The target is a PaaI family thioesterase from unclassified Oscillospiraceae: MSYLEEFKEKNIDMGFNAAMGIEVLELEDDYSKVRIPIKDWEQNPINAVHGGIIFALGDVVGALATWKMGKMVTTQSCHISFLNAAINATDLIGEGRPLHLGKRTYVVDVEIRDTKGTLISKMTNEYHAMNREIV

The starting binder is a nanobody, numbered sequentially along its chain: QVQLQESGGGLVQPGGSLRLSCTASESISNLYSVGWYRQISGKERELVARITIGDSRTDYSDSVKGRFTITRDNTKNTVYLQMNSLKRGDTAVYYCNAISYFHDFGFQIWGQGTQVTVSS

This is the structural model for those sequences.
Amino acid sequence: MSYLEEFKEKNIDMGFNAAMGIEVLELEDDYSKVRIPIKDWEQNPINAVHGGIIFALGDVVGALATWKMGKMVTTQSCHISFLNAAINATDLIGEGRPLHLGKRTYVVDVEIRDTKGTLISKMTNEYHAMNREIV
Amino acid sequence: QVQLQESGGGLVQPGGSLRLSCTASESISNLYSVGWYRQISGKERELVARITIGDSRTDYSDSVKGRFTITRDNTKNTVYLQMNSLKRGDTAVYYCNAISYFHDFGFQIWGQGTQVTVSS
């Protein structure tokens, strides 16, 4: 069973991720990909996506990129660069790639793009690996 | 991988009592909820009782309110279902269910089930 199949079989929609409309598209040993639809309330008056939504997407996809490690994680720190405004975006796509998977610290590179391929944001996320297993 | 182990099922007469236990392989304080579902033969699995770990809120199906009580013991990683005033209609396989999550994704975990039979 693939990681994505395992995730989809066990996952239930709840909480903040369900409210954002998180859809996991790919989940591999060294890669994760997530899509969210953009809701009207998530945009400012010129239809640019709020930076908080962009951050939340990146945090989630970054955590998923550590799935193979089998550990619960908590976000330790994130650096985000907002490189282009996401104006009139219908969806955003996040991609996570691990840079370092240590005993206690995971570091993940994250890129967020619109459906046209424009790079909206770049992140480096640090996660603390907890001494607890994922389901 | 979080695993759930049920115990306490068996045969009991109408009006009798049983106590089911569900022990988790890790601390239940880290779970969102733990509860019990049952499957009456020929029917779909239905909620019986649930406790939300964060605030200890309990939810019961109407068919068991006042007769069943869900409690927890964090030190033993165990959730209990005290079943009193059992009726023949309570005969079912009882499943422990937990909701855990990873970075705000929710995941269901099921036990293997324990048979409860109410019969004279």
């Amino acid at each position: 069973m693939s990681y994505l199949e395992e995730f989809k079989e066990k996952n239930i929609d709840m909480g903040f991720n369900a409210a954002m409309g998180i859809e996991v598209l790919e989940l591999e040993d060294d890669y994760s990909k997530v899509r969210i639809p953009i809701k009207d309330w998530e945009q400012n008056p010129i239809n640019a996506v709020h930076g908080g939504i962009i951050f939340a997407l990146g945090d989630v996809v970054g955590a998923l990129a550590t799935w193979k490690m089998g550990k619960m994680v908590t976000t330790q720190s994130c650096h985000i660069s907002f490189l282009n405004a996401a104006i009139n975006a219908t969806d955003l796509i996040g991609e996570g790639r691990p840079l370092h998977l240590g005993k206690r610290t995971y570091v993940v590179d994250v890129e967020i793009r619109d459906t046209k391929g424009t790079l909206i944001s770049k992140m480096t996320n640090e996660y603390h690996a907890m001494n607890r297993e994922i389901v | 991988q979080v695993q759930l182990q049920e115990s306490g099922g068996g045969l009991v007469q109408p009006g009798g009592s049983l106590r089911l236990s569900c022990t988790a392989s890790e601390s239940i304080s880290n779970l969102y909820s733990v509860g019990w579902y049952r499957q009456i033969s020929g029917k779909e699995r239905e909620l019986v009782a649930r406790i939300t770990i964060g605030d200890s809120r309990t939810d019961y199906s109407d068919s068991v309110k006042g007769r069943f009580t869900i409690t927890r013991d964090n030190t033993k990683n165990t959730v209990y279902l005290q079943m009193n005033s059992l009726k023949r209609g309570d005969t079912a396989v009882y499943y422990c269910n937990a909701i855990s999550y990873f970075h705000d994704f929710g995941f269901q975990i099921w036990g293997q089930g324990t048979q409860v039979t109410v019969s004279s």

Every structure and every effect on binding described here comes from computation, not experiment.

Problem: The binder's Tyr101 grazes target Met72, its Phe102 rests against Ala63, Leu64 and Trp67, and its Phe107 against Phe7, Lys10 and Trp67. Is a mutant with Tyr101 to Phe, Phe102 to Ile and Phe107 to Tyr predicted to bind worse than the start?

Solution: Yes, far worse. No reliable pose emerges, and the three CDR3 substitutions cannot be judged separately.

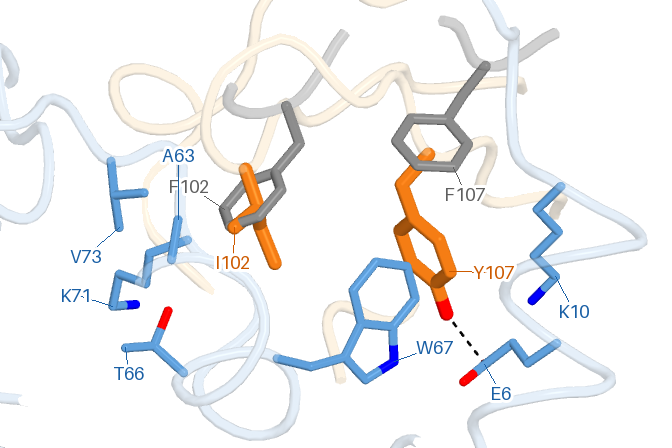
Phe102 to Ile and Phe107 to Tyr near target Lys10, Ala63 and Trp67, with old side chains gray, new ones orange and target residues blue. Only one of the repeated predictions is pictured each time, with dashes for its possible hydrogen bonds; the text follows the consensus of the predictions, so the two can differ.

Problem: The binder's Ile99 contacts target Ile12, while its Ser100 brushes Val135. Is combining Ile99 to Met, Ser100 to Pro and Phe107 to Val harmful or helpful?

Solution: Very harmful, the prediction suggests. Proline may distort the loop, or valine may fall short of the target, but the pose is too uncertain to tell.

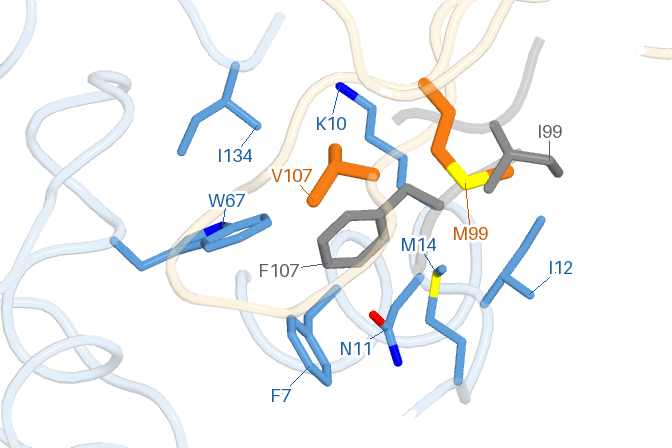
Phe107 to Val and Ile99 to Met near target Phe7, Ile12 and Trp67.

Problem: The binder's Phe107 touches target Phe7, Lys10, Asn11, Trp67 and Val135. Is Phe107 to Leu alone harmful or helpful to the modelled complex?

Solution: Helpful, and this mutant becomes the current lead. Leucine keeps the same partners, although the binder's Phe102 loses target Met72. A smaller, flexible hydrophobic side chain may fit more comfortably than a ring.

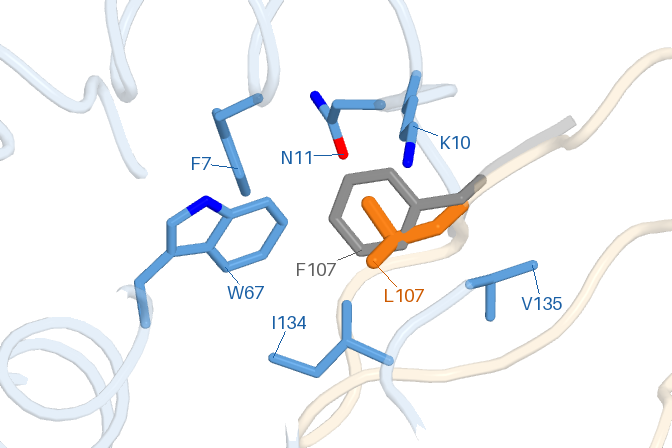
Phe107 to Leu among target Phe7, Lys10, Asn11 and Trp67.

Problem: The binder's Asp104 has a backbone hydrogen bond with target Asn17. Is Asp104 to Asn a gain-of-affinity substitution?

Solution: No, predicted affinity is about unchanged, and the lead keeps aspartate. The bond survives, suggesting that the charge matters little here.

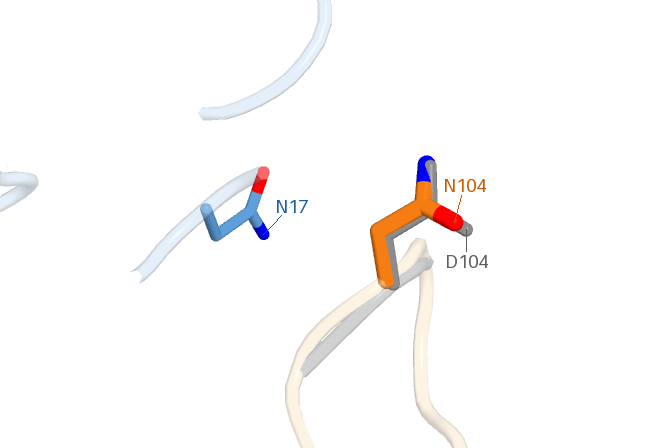
Asp104 to Asn beside target Asn17.

Problem: The binder's Glu26 barely reaches target Glu133, while its Phe102 and Phe105 cover a hydrophobic surface around Leu64. Is a mutant with Glu26 to Lys, Phe102 to Val and Phe105 to Thr expected to bind worse than the current lead?

Solution: Yes, it is worse. Lys26 forms a salt bridge with target Glu133, and Thr105 a hydrogen bond with Asn17. However, Val102 retains only target Ala63 and Trp67, and Thr105 loses Ile22, Val60 and Leu64. The lost packing probably outweighs the polar gains.

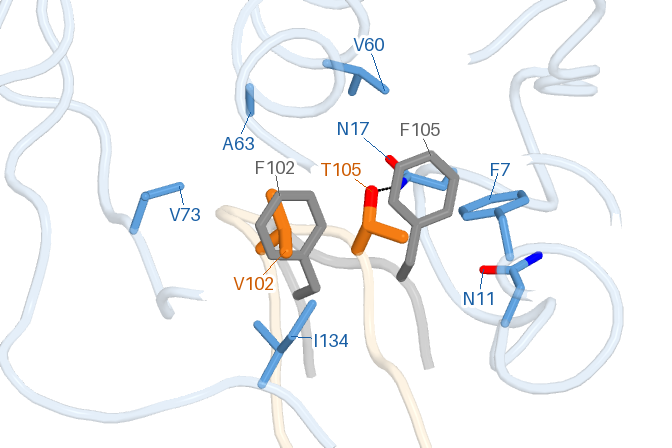
Phe102 to Val and Phe105 to Thr near target Phe7, Asn17, Val60 and Ala63.

Problem: The binder's Tyr32 touches target Met14, its Gly106 pairs backbones with Ile12, and its Leu107 lies against Trp67. Is combining Tyr32 to Arg, Gly106 to Ser and Leu107 to Tyr harmful or helpful?

Solution: Very harmful, apparently, with no dependable pose predicted. Both mutants carrying Tyr107 fare badly, hinting that its bulk or hydroxyl is unwelcome, though neither isolates it.

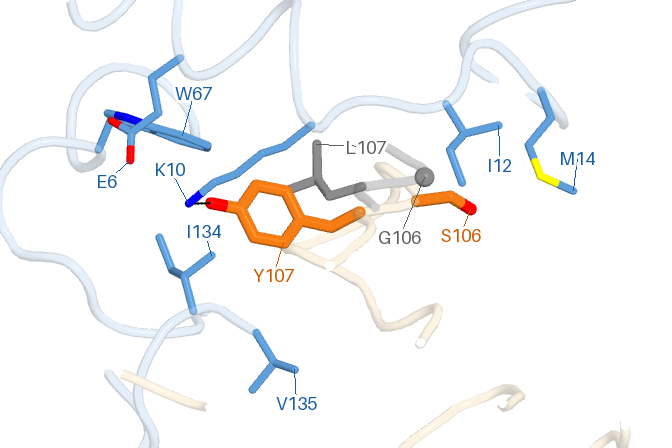
Leu107 to Tyr and Gly106 to Ser near target Lys10, Ile12 and Trp67.

Problem: The binder's Tyr32 and Gly106 still meet target Met14 and Ile12. Are Tyr32 to Asp and Gly106 to Ala together harmful or helpful to the modelled complex?

Solution: Helpful, and both enter the lead. Asp32 forms a salt bridge with target Arg132. Ala106 keeps the backbone hydrogen bond and adds packing against Ile12 and Met14. The binder's His103 also trades its backbone bond with target Asn17 for one with Val73. Either the charge pairing or the added methyl could explain the gain.

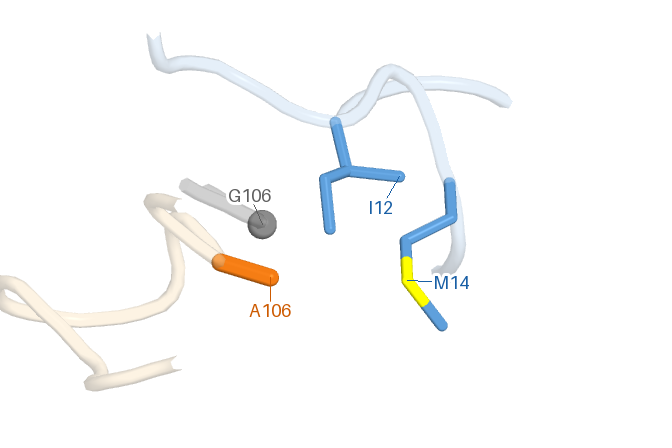
Gly106 to Ala beside target Ile12 and Met14.

Problem: The binder's Glu26 sits near target Glu133, its Phe105 contacts Phe7, Asn17, Ile22, Val60 and Leu64, and its Ile109 touches Val135. Do Glu26 to Asp, Phe105 to Tyr and Ile109 to Val bring a gain of affinity?

Solution: No, they reduce predicted affinity. Val109 keeps its contact, but Asp26 puts negative charge close to target Glu133, and Tyr105 loses Ile22. Repulsion and a hydroxyl in largely nonpolar surroundings are both plausible costs.

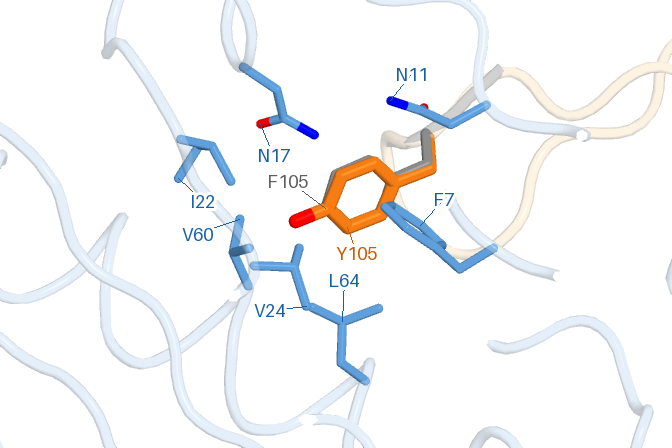
Phe105 to Tyr among target Phe7, Ile22, Val60 and Leu64.

Problem: The binder's Leu31 skims target Arg132 and Val135, its Ser100 contacts Val135, and its Tyr101 grazes Met72. Is a mutant with Leu31 to Phe, Ser100 to Gly and Tyr101 to Pro predicted to bind worse than the current lead?

Solution: No, it is better, and all three are carried forward. Phe31 settles against target Val135 as Gly100 draws away, and Pro101 contacts Met72 and Arg132. The binder's Leu107 loses target Phe7. The new packing may help, as may a turn favored by glycine and proline, but the credit cannot be divided.

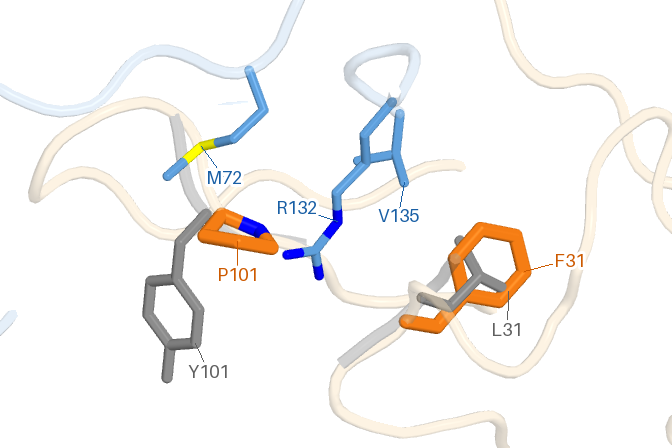
Tyr101 to Pro and Leu31 to Phe near target Met72, Arg132 and Val135.

Problem: The binder's Ile109 touches target Lys10 and Val135. Is Ile109 to Tyr harmful or helpful?

Solution: Harmful, by the prediction. Tyrosine keeps only target Lys10. The binder's Val2 also loses target Val135, and its Asn30 loses a backbone hydrogen bond with Arg132. Despite new CDR1 contacts with target Met72, the larger ring seems to unsettle the hold on the target's tail.

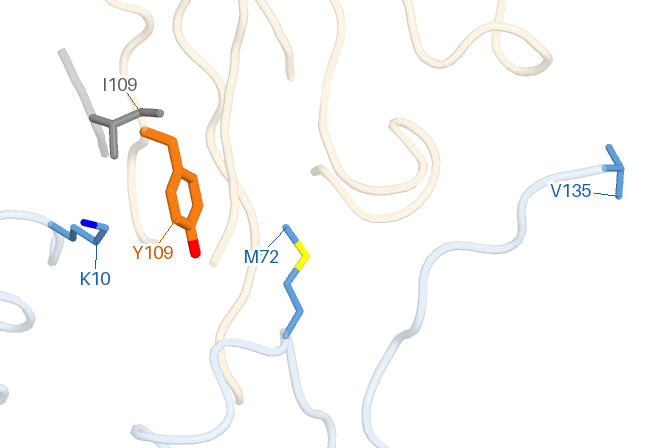
Ile109 to Tyr near target Lys10, Met72 and Val135.

Problem: The binder's Asn30 has a backbone hydrogen bond with target Arg132, and its Leu107 contacts Lys10, Asn11, Trp67 and Ile134. Are Asn30 to Phe and Leu107 to Asp harmful or helpful to the modelled complex?

Solution: Very harmful, leaving no trustworthy pose. Placing a charge against target Trp67 and Ile134 is probably costly, although Phe30 may contribute.

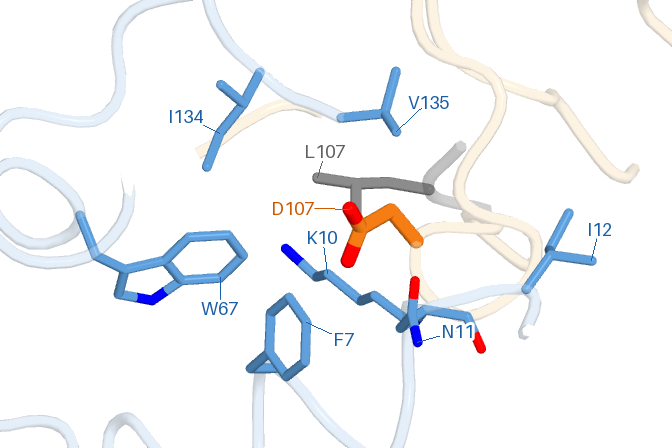
Leu107 to Asp, overlaid on the lead's pose, near target Lys10, Trp67 and Ile134.

Problem: The binder's Asn30 meets target Arg132, while its Phe102 and Leu107 share Trp67 and Ile134. Do Asn30 to Phe, Phe102 to Trp and Leu107 to Ala bring a gain of affinity?

Solution: No, predicted affinity falls sharply, and the pose is uncertain. Tryptophan may crowd the site and alanine leave a gap, but Phe30 again clouds the interpretation.

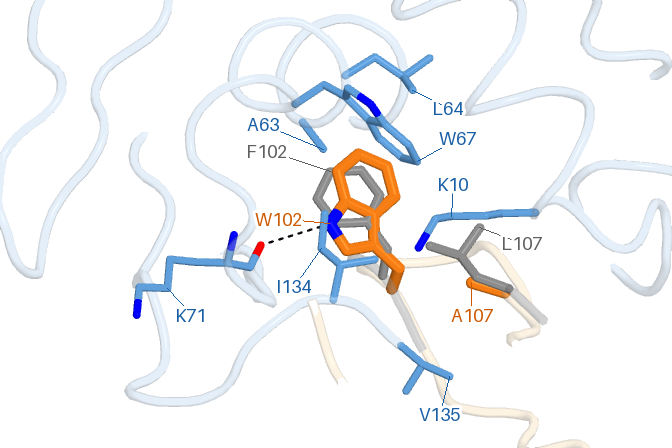
Phe102 to Trp and Leu107 to Ala near target Leu64, Trp67 and Ile134.

Problem: The binder's Phe102 contacts target Ala63, Leu64, Trp67, Val73 and Ile134. Is the single Phe102 to Val mutant expected to bind worse than the current lead?

Solution: Yes, far worse, with no convincing pose. Valine probably cannot span the surface that the ring covers. The earlier Val102 mutant keeps a pose with reduced packing, so the severity seems to depend on the surrounding sequence.

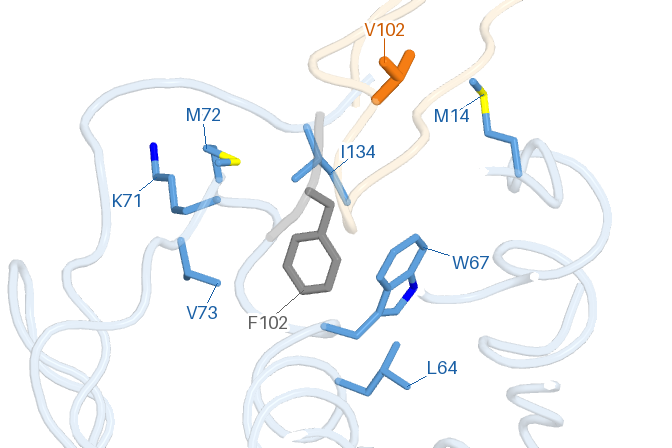
Phe102 to Val, overlaid on the lead's pose, near target Leu64, Trp67 and Val73.

Problem: The binder's His103 hydrogen bonds to target Asp59 and Thr75, pairs backbones with Val73, and rests against Val60 and Ala63. Is His103 to Ile harmful or helpful?

Solution: Very harmful, apparently, as the model finds no credible pose. Isoleucine's side chain cannot form hydrogen bonds, so it likely leaves target Asp59 and Thr75 without a partner.

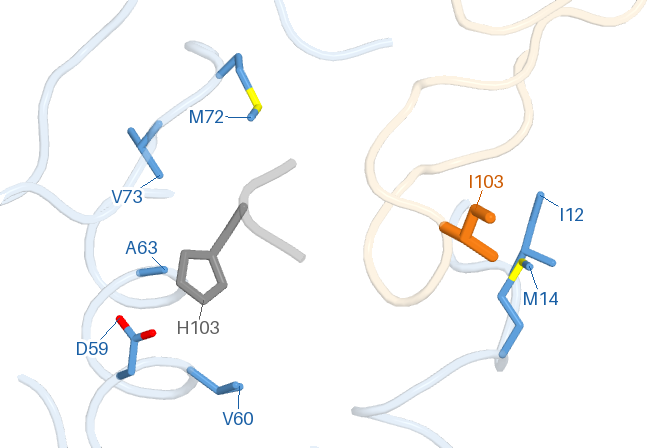
His103 to Ile, overlaid on the lead's pose, near target Asp59, Val60 and Val73.

Problem: The binder's Asn30 bonds with target Arg132, its Gly100 brushes Val135, and its Pro101 contacts Met72 and Arg132. Are Asn30 to Leu, Gly100 to Glu and Pro101 to Gly harmful or helpful to the modelled complex?

Solution: Very harmful. Glu100 gains a salt bridge with target Arg132 and packs against Met72 and Val135. However, Leu30 loses the backbone bond, Gly101 barely reaches target Met72, and the binder's Leu107 loses target Ile134. Removing the glycine and proline pair may disturb the loop, though the contacts alone hardly explain so large a drop.

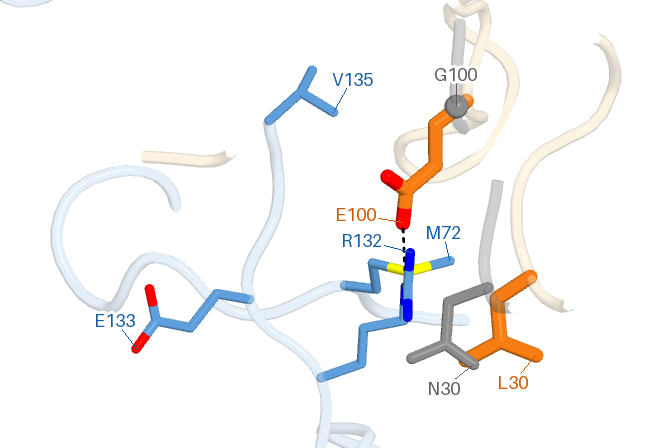
Gly100 to Glu and Asn30 to Leu near target Met72, Arg132 and Val135.

The best design carries Leu31 to Phe, Tyr32 to Asp, Ser100 to Gly, Tyr101 to Pro, Gly106 to Ala and Phe107 to Leu. It is predicted to bind far better than the start, with a confidently modelled interface: QVQLQESGGGLVQPGGSLRLSCTASESISNFDSVGWYRQISGKERELVARITIGDSRTDYSDSVKGRFTITRDNTKNTVYLQMNSLKRGDTAVYYCNAIGPFHDFALQIWGQGTQVTVSS

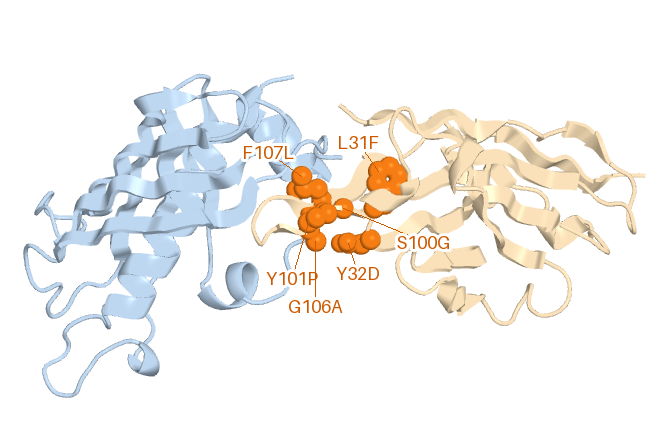
The final complex, with the target pale blue, the binder pale orange and the substituted side chains as orange spheres.

The predictions favor a binder whose CDR3 carries the interface. The clearest needs are a phenylalanine-sized ring at 102, against target Leu64 and Trp67, and a hydrogen-bonding histidine at 103, facing target Asp59 and Thr75. Leucine is preferred to phenylalanine at binder position 107, and isoleucine to tyrosine at 109. The binder's Ala106 and Gln108 pair backbones with target Ile12 and Lys10.

Support for the binder's Phe105, Phe31, Gly100, Pro101, Ala106 and Asp32 comes only from combined substitutions, and the Asp32 salt bridge is absent from the final model. The predictions argue against shrinking binder position 102, making 103 nonpolar or enlarging 109, and less firmly against polar groups at 105 or 107. They give no support to trading central hydrophobic packing for a salt bridge at the edge.